Scientist: The target is a DUF2605 domain-containing protein from Cyanobacteriota.

Its sequence: MFSPEFPSESASESERRQRAELLETVLAPLLEDFVYWFGRSRALLAATQLGFLAPAEQQDLIRRLEQAESEVKTARLLYQATGKQVAIDMGPVREWHRLLMECQAVGMRYRFGQRGNAYNKDSDDVEDAE

The starting nanobody, numbered sequentially: EVQLQASGGGLVQAGGSLRLSCAASGSTSEILSMAWYRQSPGKERELVAKSTFVRTTYADSVKGRFTISNDAAKNTVDLQMNSLKPEDTAVYYCNAGYLADKGPGFDVESVWGQGTQVTVSS

Backbone model:
């Protein structure tokens, strides 16, 4: 017969639950953003030589985007396949985030140079790399 | 460790506007997201708006009235609240997700700011 009292959550169980919530709240949406924007940025750079980048710098950025996109897709698959229970290596997450910020800066510079106007959008999925 | 300072709350008439600000400071860390949540008495805390460097998300109840914006140079996120309604009355909290240095590697952490009261009178 089950006791009418419910036992308290252990410290270890509480830590696991909090970790899972963090991963779902912060990490999972970020993984989706990496896949989306690395692909879009790579497509822009493949189609357009940017005047403010040397060709070698642009080719290096494309190569880094291709590699990062593959790595993120693998990490996302692993995260989903484990029922969102397994922590992924956070070292790569730092490098992916920095690459995303680099892409944002490049895309903003391209759009401002192309149009000469401020580019503002408040919808979801706004990104300057096109 | 990252610390958050929220400000800008107050009392306003229905139809009015307020701007909340949240500034991140403390130990150097890589901020991944910043968000505003709110909690009314007797209710659960709910997401109001969330921003990353590339995407914003809003609760349905505030879309078109509230705008979240970032200032990367100041490590701040602001919430412009227009067309305020009495049901927007709540304590507003900012939240940041970040990468924390954990010795040989990094881990995802989050931190909450202190709440700031917003009261919208009829």
């Amino acid at each position: 017969m089950f006791s009418p009292e419910f036992p308290s959550e252990s410290a270890s169980e509480s830590e696991r639950r909090q970790r899972a919530e963090l991963l779902e709240t912060v990490l999972a949406p970020l993984l989706e953003d990496f896949v989306y924007w690395f692909g879009r940025s790579r497509a822009l750079l493949a189609a357009t030589q940017l005047g403010f980048l040397a060709p070698a710098e642009q080719q290096d950025l494309i190569r880094r985007l291709e590699q990062a996109e593959s790595e993120v897709k693998t990490a996302r698959l692993l995260y989903q396949a484990t029922g969102k229970q397994v922590a992924i290596d956070m070292g790569p997450v730092r490098e992916w985030h920095r690459l995303l910020m680099e892409c944002q800066a490049v895309g903003m510079r391209y759009r401002f140079g192309q149009r000469g106007n401020a580019y503002n959008k408040d919808s979801d999925d706004v990104e300057d790399a096109e | 460790e990252v610390q958050l300072q929220a400000s800008g709350g107050g009392l306003v008439q229905a139809g009015g506007s307020l701007r909340l600000s949240c500034a991140a400071s403390g130990s150097t860390s890589e901020i991944l997201s910043m968000a505003w949540y709110r909690q009314s008495p007797g209710k659960e805390r709910e997401l109001v708006a969330k921003s990353t460097f590339v995407r914003t998300t809003y609760a349905d109840s505030v879309k078109g009235r509230f705008t979240i914006s970032n200032d990367a140079a100041k490590n701040t996120v602001d919430l412009q609240m227009n067309s305020l309604k009495p049901e927007d009355t709540a304590v507003y909290y900012c939240n940041a997700g970040y990468l924390a240095d954990k010795g040989p590697g990094f881990d995802v952490e989050s931190v909450w700011g202190q709440g700031t009261q917003v009261t919208v009178s009829s």

All structures and binding outcomes here are computed predictions, with no measurements behind them.

What does V54L do in the binder's CDR2, where valine rests against target D33, W37 and L100?

Colleague: It scores far below the starting design, our baseline. No reliable binding pose emerges, so contacts cannot explain the result.

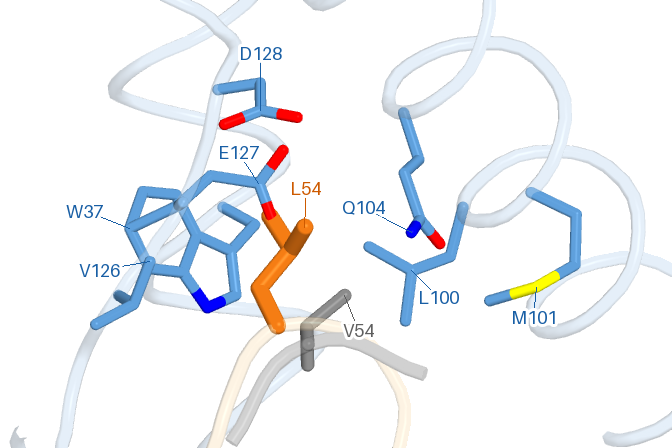
V54L is overlaid on the baseline's pose near target W37, L100, M101 and Q104, with the old side chain gray, the new orange and target residues blue. Each close-up shows one of several predicted models, with close polar atoms joined by dashes; only those that persist from model to model count as bonds in the text.

Scientist: And G97A in CDR3? That glycine only grazes target V26.

Colleague: Predicted affinity rises, making this the baseline. The added methyl meets V26, probably filling a small hydrophobic gap. Binder S110 gains target L22, while binder V108 loses target V26 and M90.

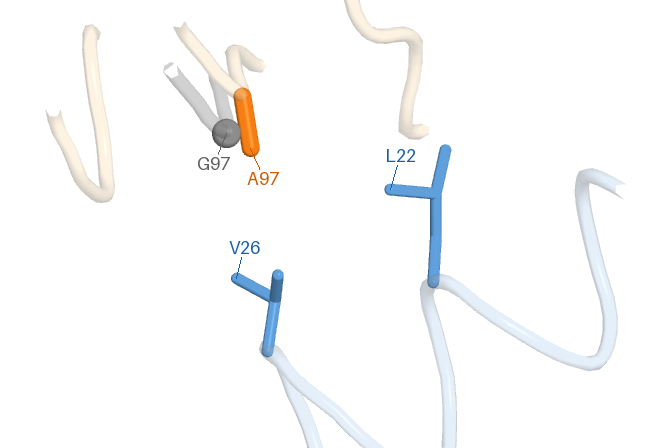
G97A is shown with target L22 and V26.

Scientist: How about S29F in CDR1, where serine hydrogen-bonds to target R94?

Colleague: It is predicted to be neutral, so serine stays. Phenylalanine finds no lasting partner, suggesting the hydrogen bond contributes little.

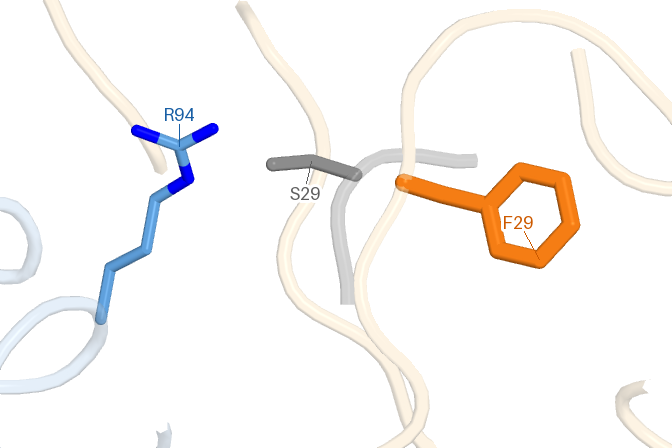
S29F is shown with target R94.

Scientist: CDR3's D107 lies against target R19 and forms a salt bridge with it. What about D107Y?

Colleague: That is expected to reduce affinity sharply. Tyrosine contacts target M90 instead, and binder F106 loses target R94. The new packing apparently cannot replace the charge pair.

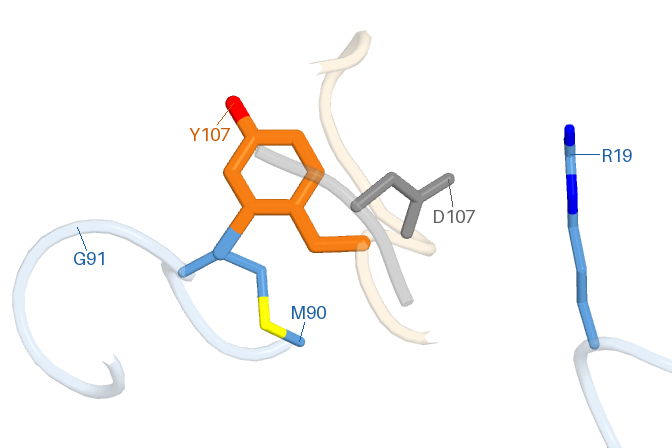
D107Y is shown with target R19, M90 and G91.

Scientist: Take E30D, S33L and V108L together. In CDR1, E30 hydrogen-bonds to target H97 and pairs with R98, while S33 skims target V26. CDR3's V108 touches target L22 and L27.

Colleague: This variant is superior by the score, and all three changes enter the baseline. Binder D30 pairs with target R94, binder L33 meets target V26, and binder L108 reaches target L22, L23 and M90. Extra hydrophobic burial may outweigh losses such as binder R55's hydrogen bond to target P29, but no change can be credited individually.

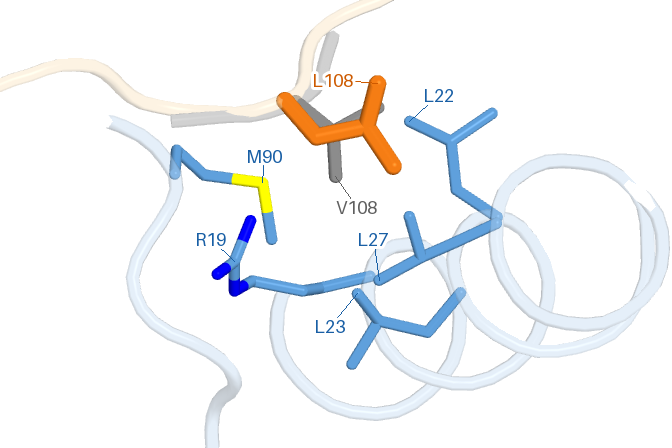
V108L is shown with target R19, L22, L23, L27 and M90.

Scientist: What does V54L do on this baseline, with valine touching target D33, W37, L100 and Q104?

Colleague: Predicted affinity falls, so valine stays. Leucine keeps the same partners, leaving the cause unclear. Both leucine results hint that the compact, beta-branched valine fits better.

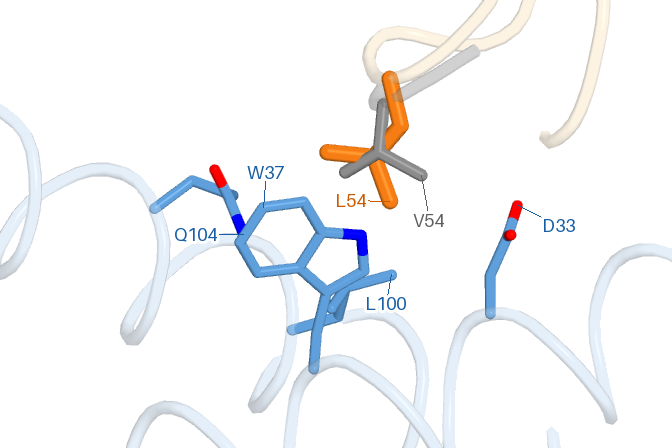
V54L is shown with target D33, W37, L100 and Q104.

Scientist: Consider S29F, L33Y and L99Q. S29 now lacks a stable partner, L33 touches target V26, and CDR3's L99 covers target M90, V93 and R94.

Colleague: The combination is predicted to be strongly deleterious and is dropped. The binder shifts, with its F29 meeting target H97 and R98 and its Y33 keeping V26. Glutamine hydrogen-bonds to M90's backbone but loses V93. Since S29F was neutral earlier, tyrosine's bulk or glutamine's polarity seems the likelier cause.

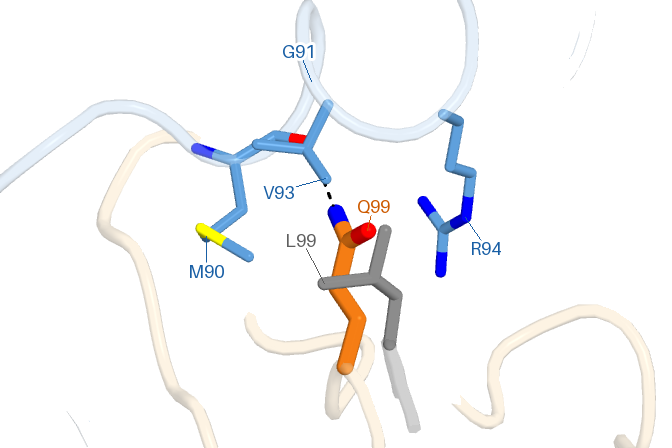
L99Q is shown with target M90, G91, V93 and R94.

Scientist: And L108I, where leucine touches target L22, L23 and M90?

Colleague: It scores about level with the baseline, which keeps leucine. Isoleucine retains L22 and trades the others for target V26, while binder K50 loses its hydrogen bond to target T25's backbone. This patch seems to accept either similarly sized hydrophobe.

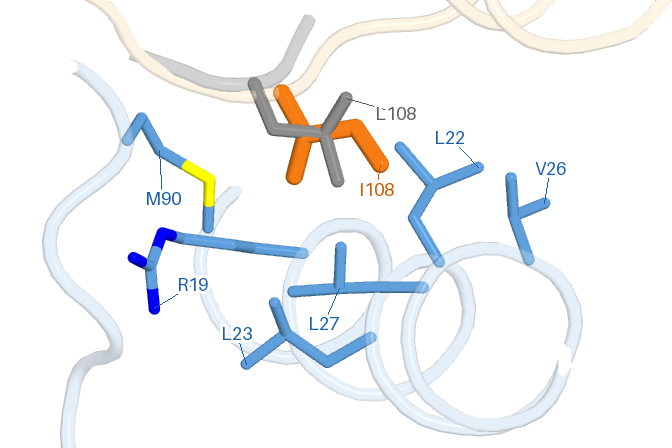
L108I is shown with target R19, L22, L23, V26, L27 and M90.

Scientist: Suppose L108I comes with S29P and I31P in CDR1. S29 has no regular partner, and I31 just brushes target H97.

Colleague: That variant is inferior by the score and is set aside. Neither proline gains contacts, though isoleucine meets target L22, V26 and M90. The pose moves, and binder D30 loses its salt bridge to target R94. With L108I neutral alone, the rigid prolines may be distorting CDR1.

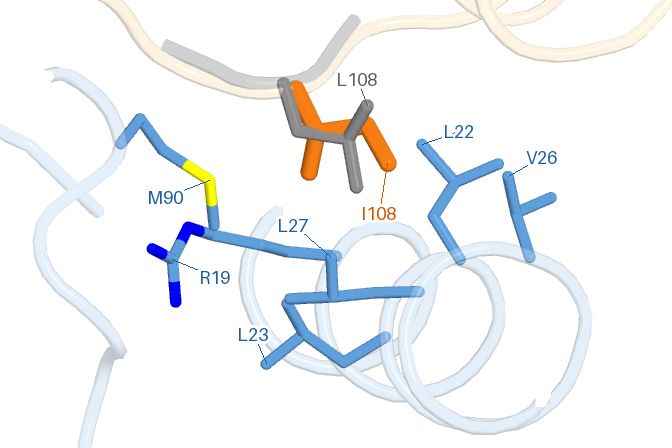
L108I, from the proline-containing variant, is shown with target R19, L22, L23, V26, L27 and M90.

Scientist: What about I31K, A97I and F106I? I31 grazes target H97, binder A97 touches target V26, and CDR3's F106 lies on target M90 and R94.

Colleague: Together they are expected to reduce affinity, so the baseline holds. Lysine remains peripheral, binder I97 adds target L22, and I106 keeps M90 but loses R94. An aromatic ring may suit that arginine better, though crowding at binder position 97 could also contribute.

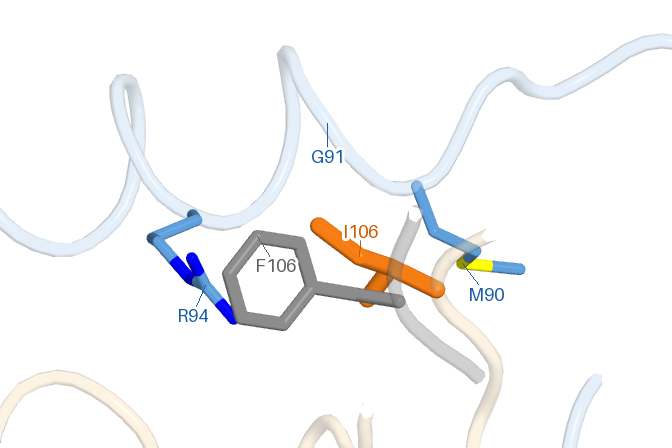
F106I is shown with target M90, G91 and R94.

Scientist: Now F53L, F106Q and L108S. CDR2's F53 contacts target M101 and Q104, while F106 and L108 flank target M90.

Colleague: Predicted affinity falls steeply, and none is kept. The pose shifts and L53 adds target L100, but Q106 hardly reaches M90 and S108 touches only target L27. Making two hydrophobic CDR3 residues polar plausibly explains much of the loss.

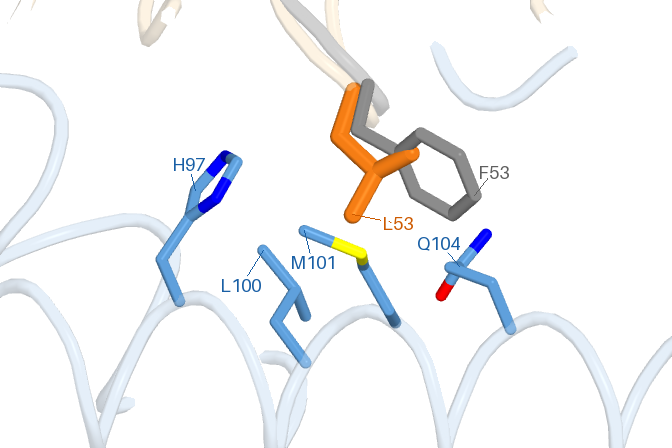
F53L is shown with target H97, L100, M101 and Q104.

Scientist: How does L32Y fare in CDR1? The leucine sits against target L30 and H97.

Colleague: It scores below the baseline, so leucine remains. Tyrosine adds target V93, but binder L99 loses that same residue, and binder F106 and L108 lose target M90 and L23, respectively. The larger ring may crowd CDR3.

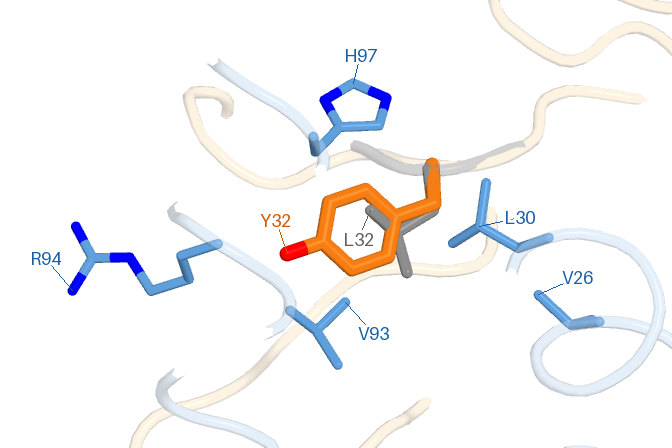
L32Y is shown with target V26, L30, V93, R94 and H97.

Scientist: What about T52H, V54M and L108I? CDR2's T52 skims target D33, V54 sits among target D33, W37, L100 and Q104, and L108 touches target L22, L23 and M90.

Colleague: This is predicted to be deleterious, leaving the baseline unchanged. Histidine hydrogen-bonds to target V26's backbone and contacts target P29 and L30, while methionine retains only W37. Isoleucine behaves as it does alone, so suspicion falls on CDR2, perhaps the lost valine packing.

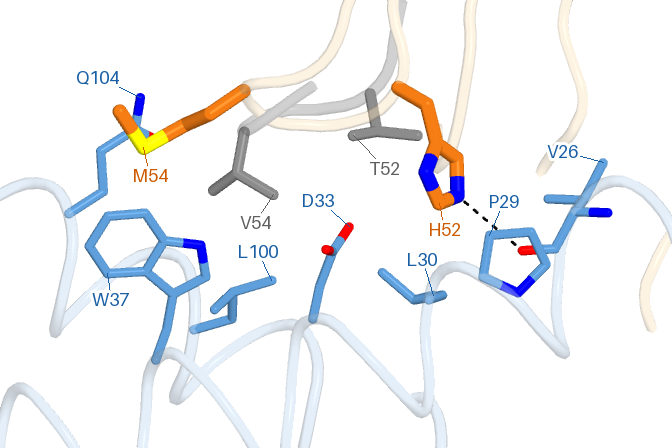
V54M and T52H are shown with target V26, P29, L30, D33, W37, L100 and Q104.

Scientist: And V54A, L99V and F106Q? V54 occupies its site beside target W37, L99 and F106 share target M90 and R94, and L99 also reaches target V93.

Colleague: The variant is inferior by the score and is discarded. Alanine keeps only target D33, V99 loses V93, and Q106 loses R94's contact. New hydrogen bonds to the target backbone at R94 and G91 apparently cannot offset the thinner packing.

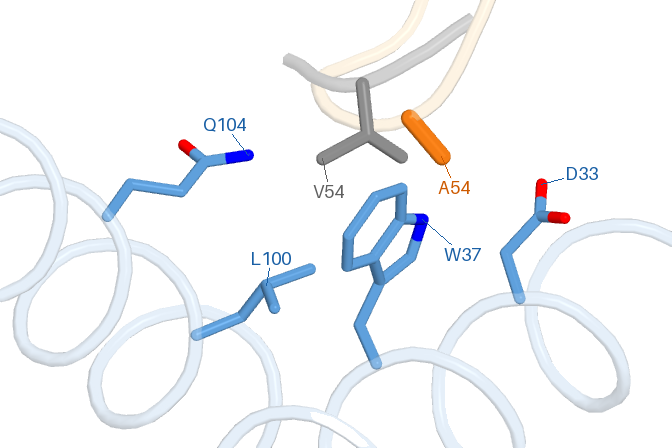
V54A is shown with target D33, W37, L100 and Q104.

Scientist: What happens with L108F, replacing the leucine on target L22, L23 and M90?

Colleague: Predicted affinity falls a long way, so leucine stays. Phenylalanine keeps those partners and adds target V26 and L27, so the contacts alone don't explain it. The rigid ring may be too bulky to sit comfortably.

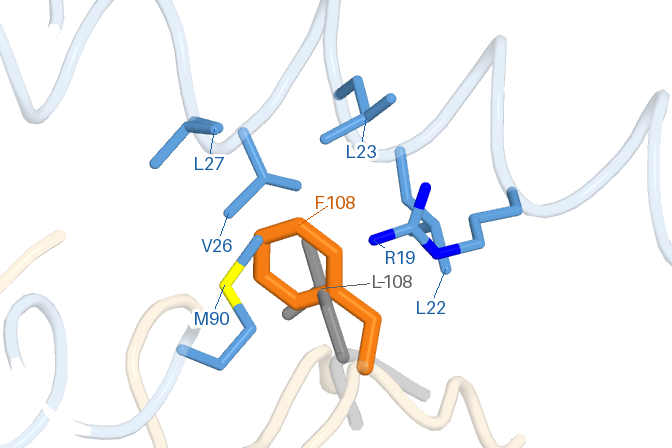
L108F is shown with target R19, L22, L23, V26, L27 and M90.

Scientist: Take F53M, V54D and L99I. F53 touches target M101 and Q104, V54 adjoins target D33 and W37, and L99 covers target M90, V93 and R94.

Colleague: They score below the baseline and are not adopted. Methionine adds target H97 and L100, while isoleucine loses M90. Aspartate hydrogen-bonds to W37 but sits near negatively charged target D33. Repulsion is plausible, though this variant doesn't isolate it.

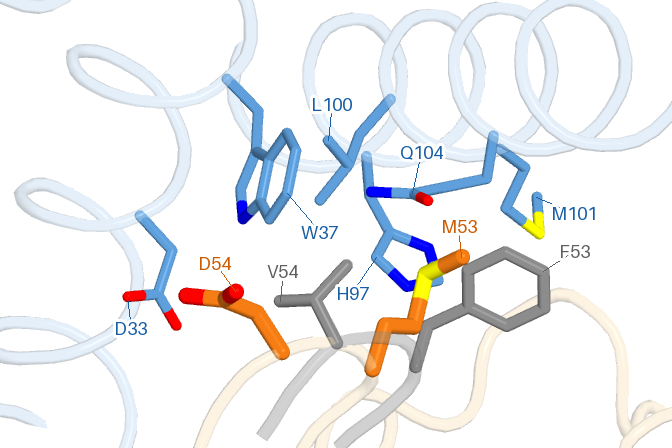
V54D and F53M are shown with target D33, W37, H97, L100, M101 and Q104.

Scientist: Which design is best overall?

Colleague: The one carrying E30D, S33L, G97A and V108L. It scores far above the start, with a confidently predicted interface.

Its sequence: EVQLQASGGGLVQAGGSLRLSCAASGSTSDILLMAWYRQSPGKERELVAKSTFVRTTYADSVKGRFTISNDAAKNTVDLQMNSLKPEDTAVYYCNAAYLADKGPGFDLESVWGQGTQVTVSS

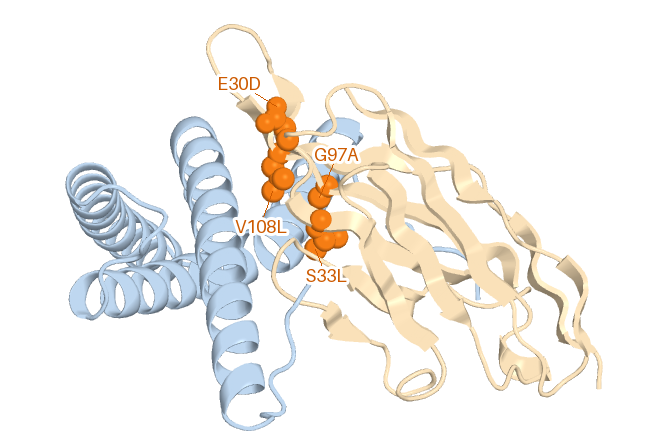
The final complex shows the target in pale blue, the binder in pale orange and side chains differing from the start as orange spheres.

Scientist: What does this target want from a binder?

Colleague: The predictions favor closely fitted hydrophobic side chains against its helices. Binder A97 and L33 cover target V26, and leucine or isoleucine at binder 108 covers target L22. Binder L32 suits target L30 and H97, while compact V54 fits beside target W37 and L100. Binder L99 and F106 cover target M90 and R94, and F53 meets target M101, though these three were changed only in combinations.

They also favor keeping binder D107, which can pair with target R19, although that bridge is not a steady feature of the final model. Binder D30 and R55 complement target R94 and D33.

The predictions argue against aromatics at binder 32, 107 and 108 and leucine at 54. More tentatively, they disfavor CDR1 prolines, polar replacements at binder 99, 106 and 108, and negative charge beside target D33.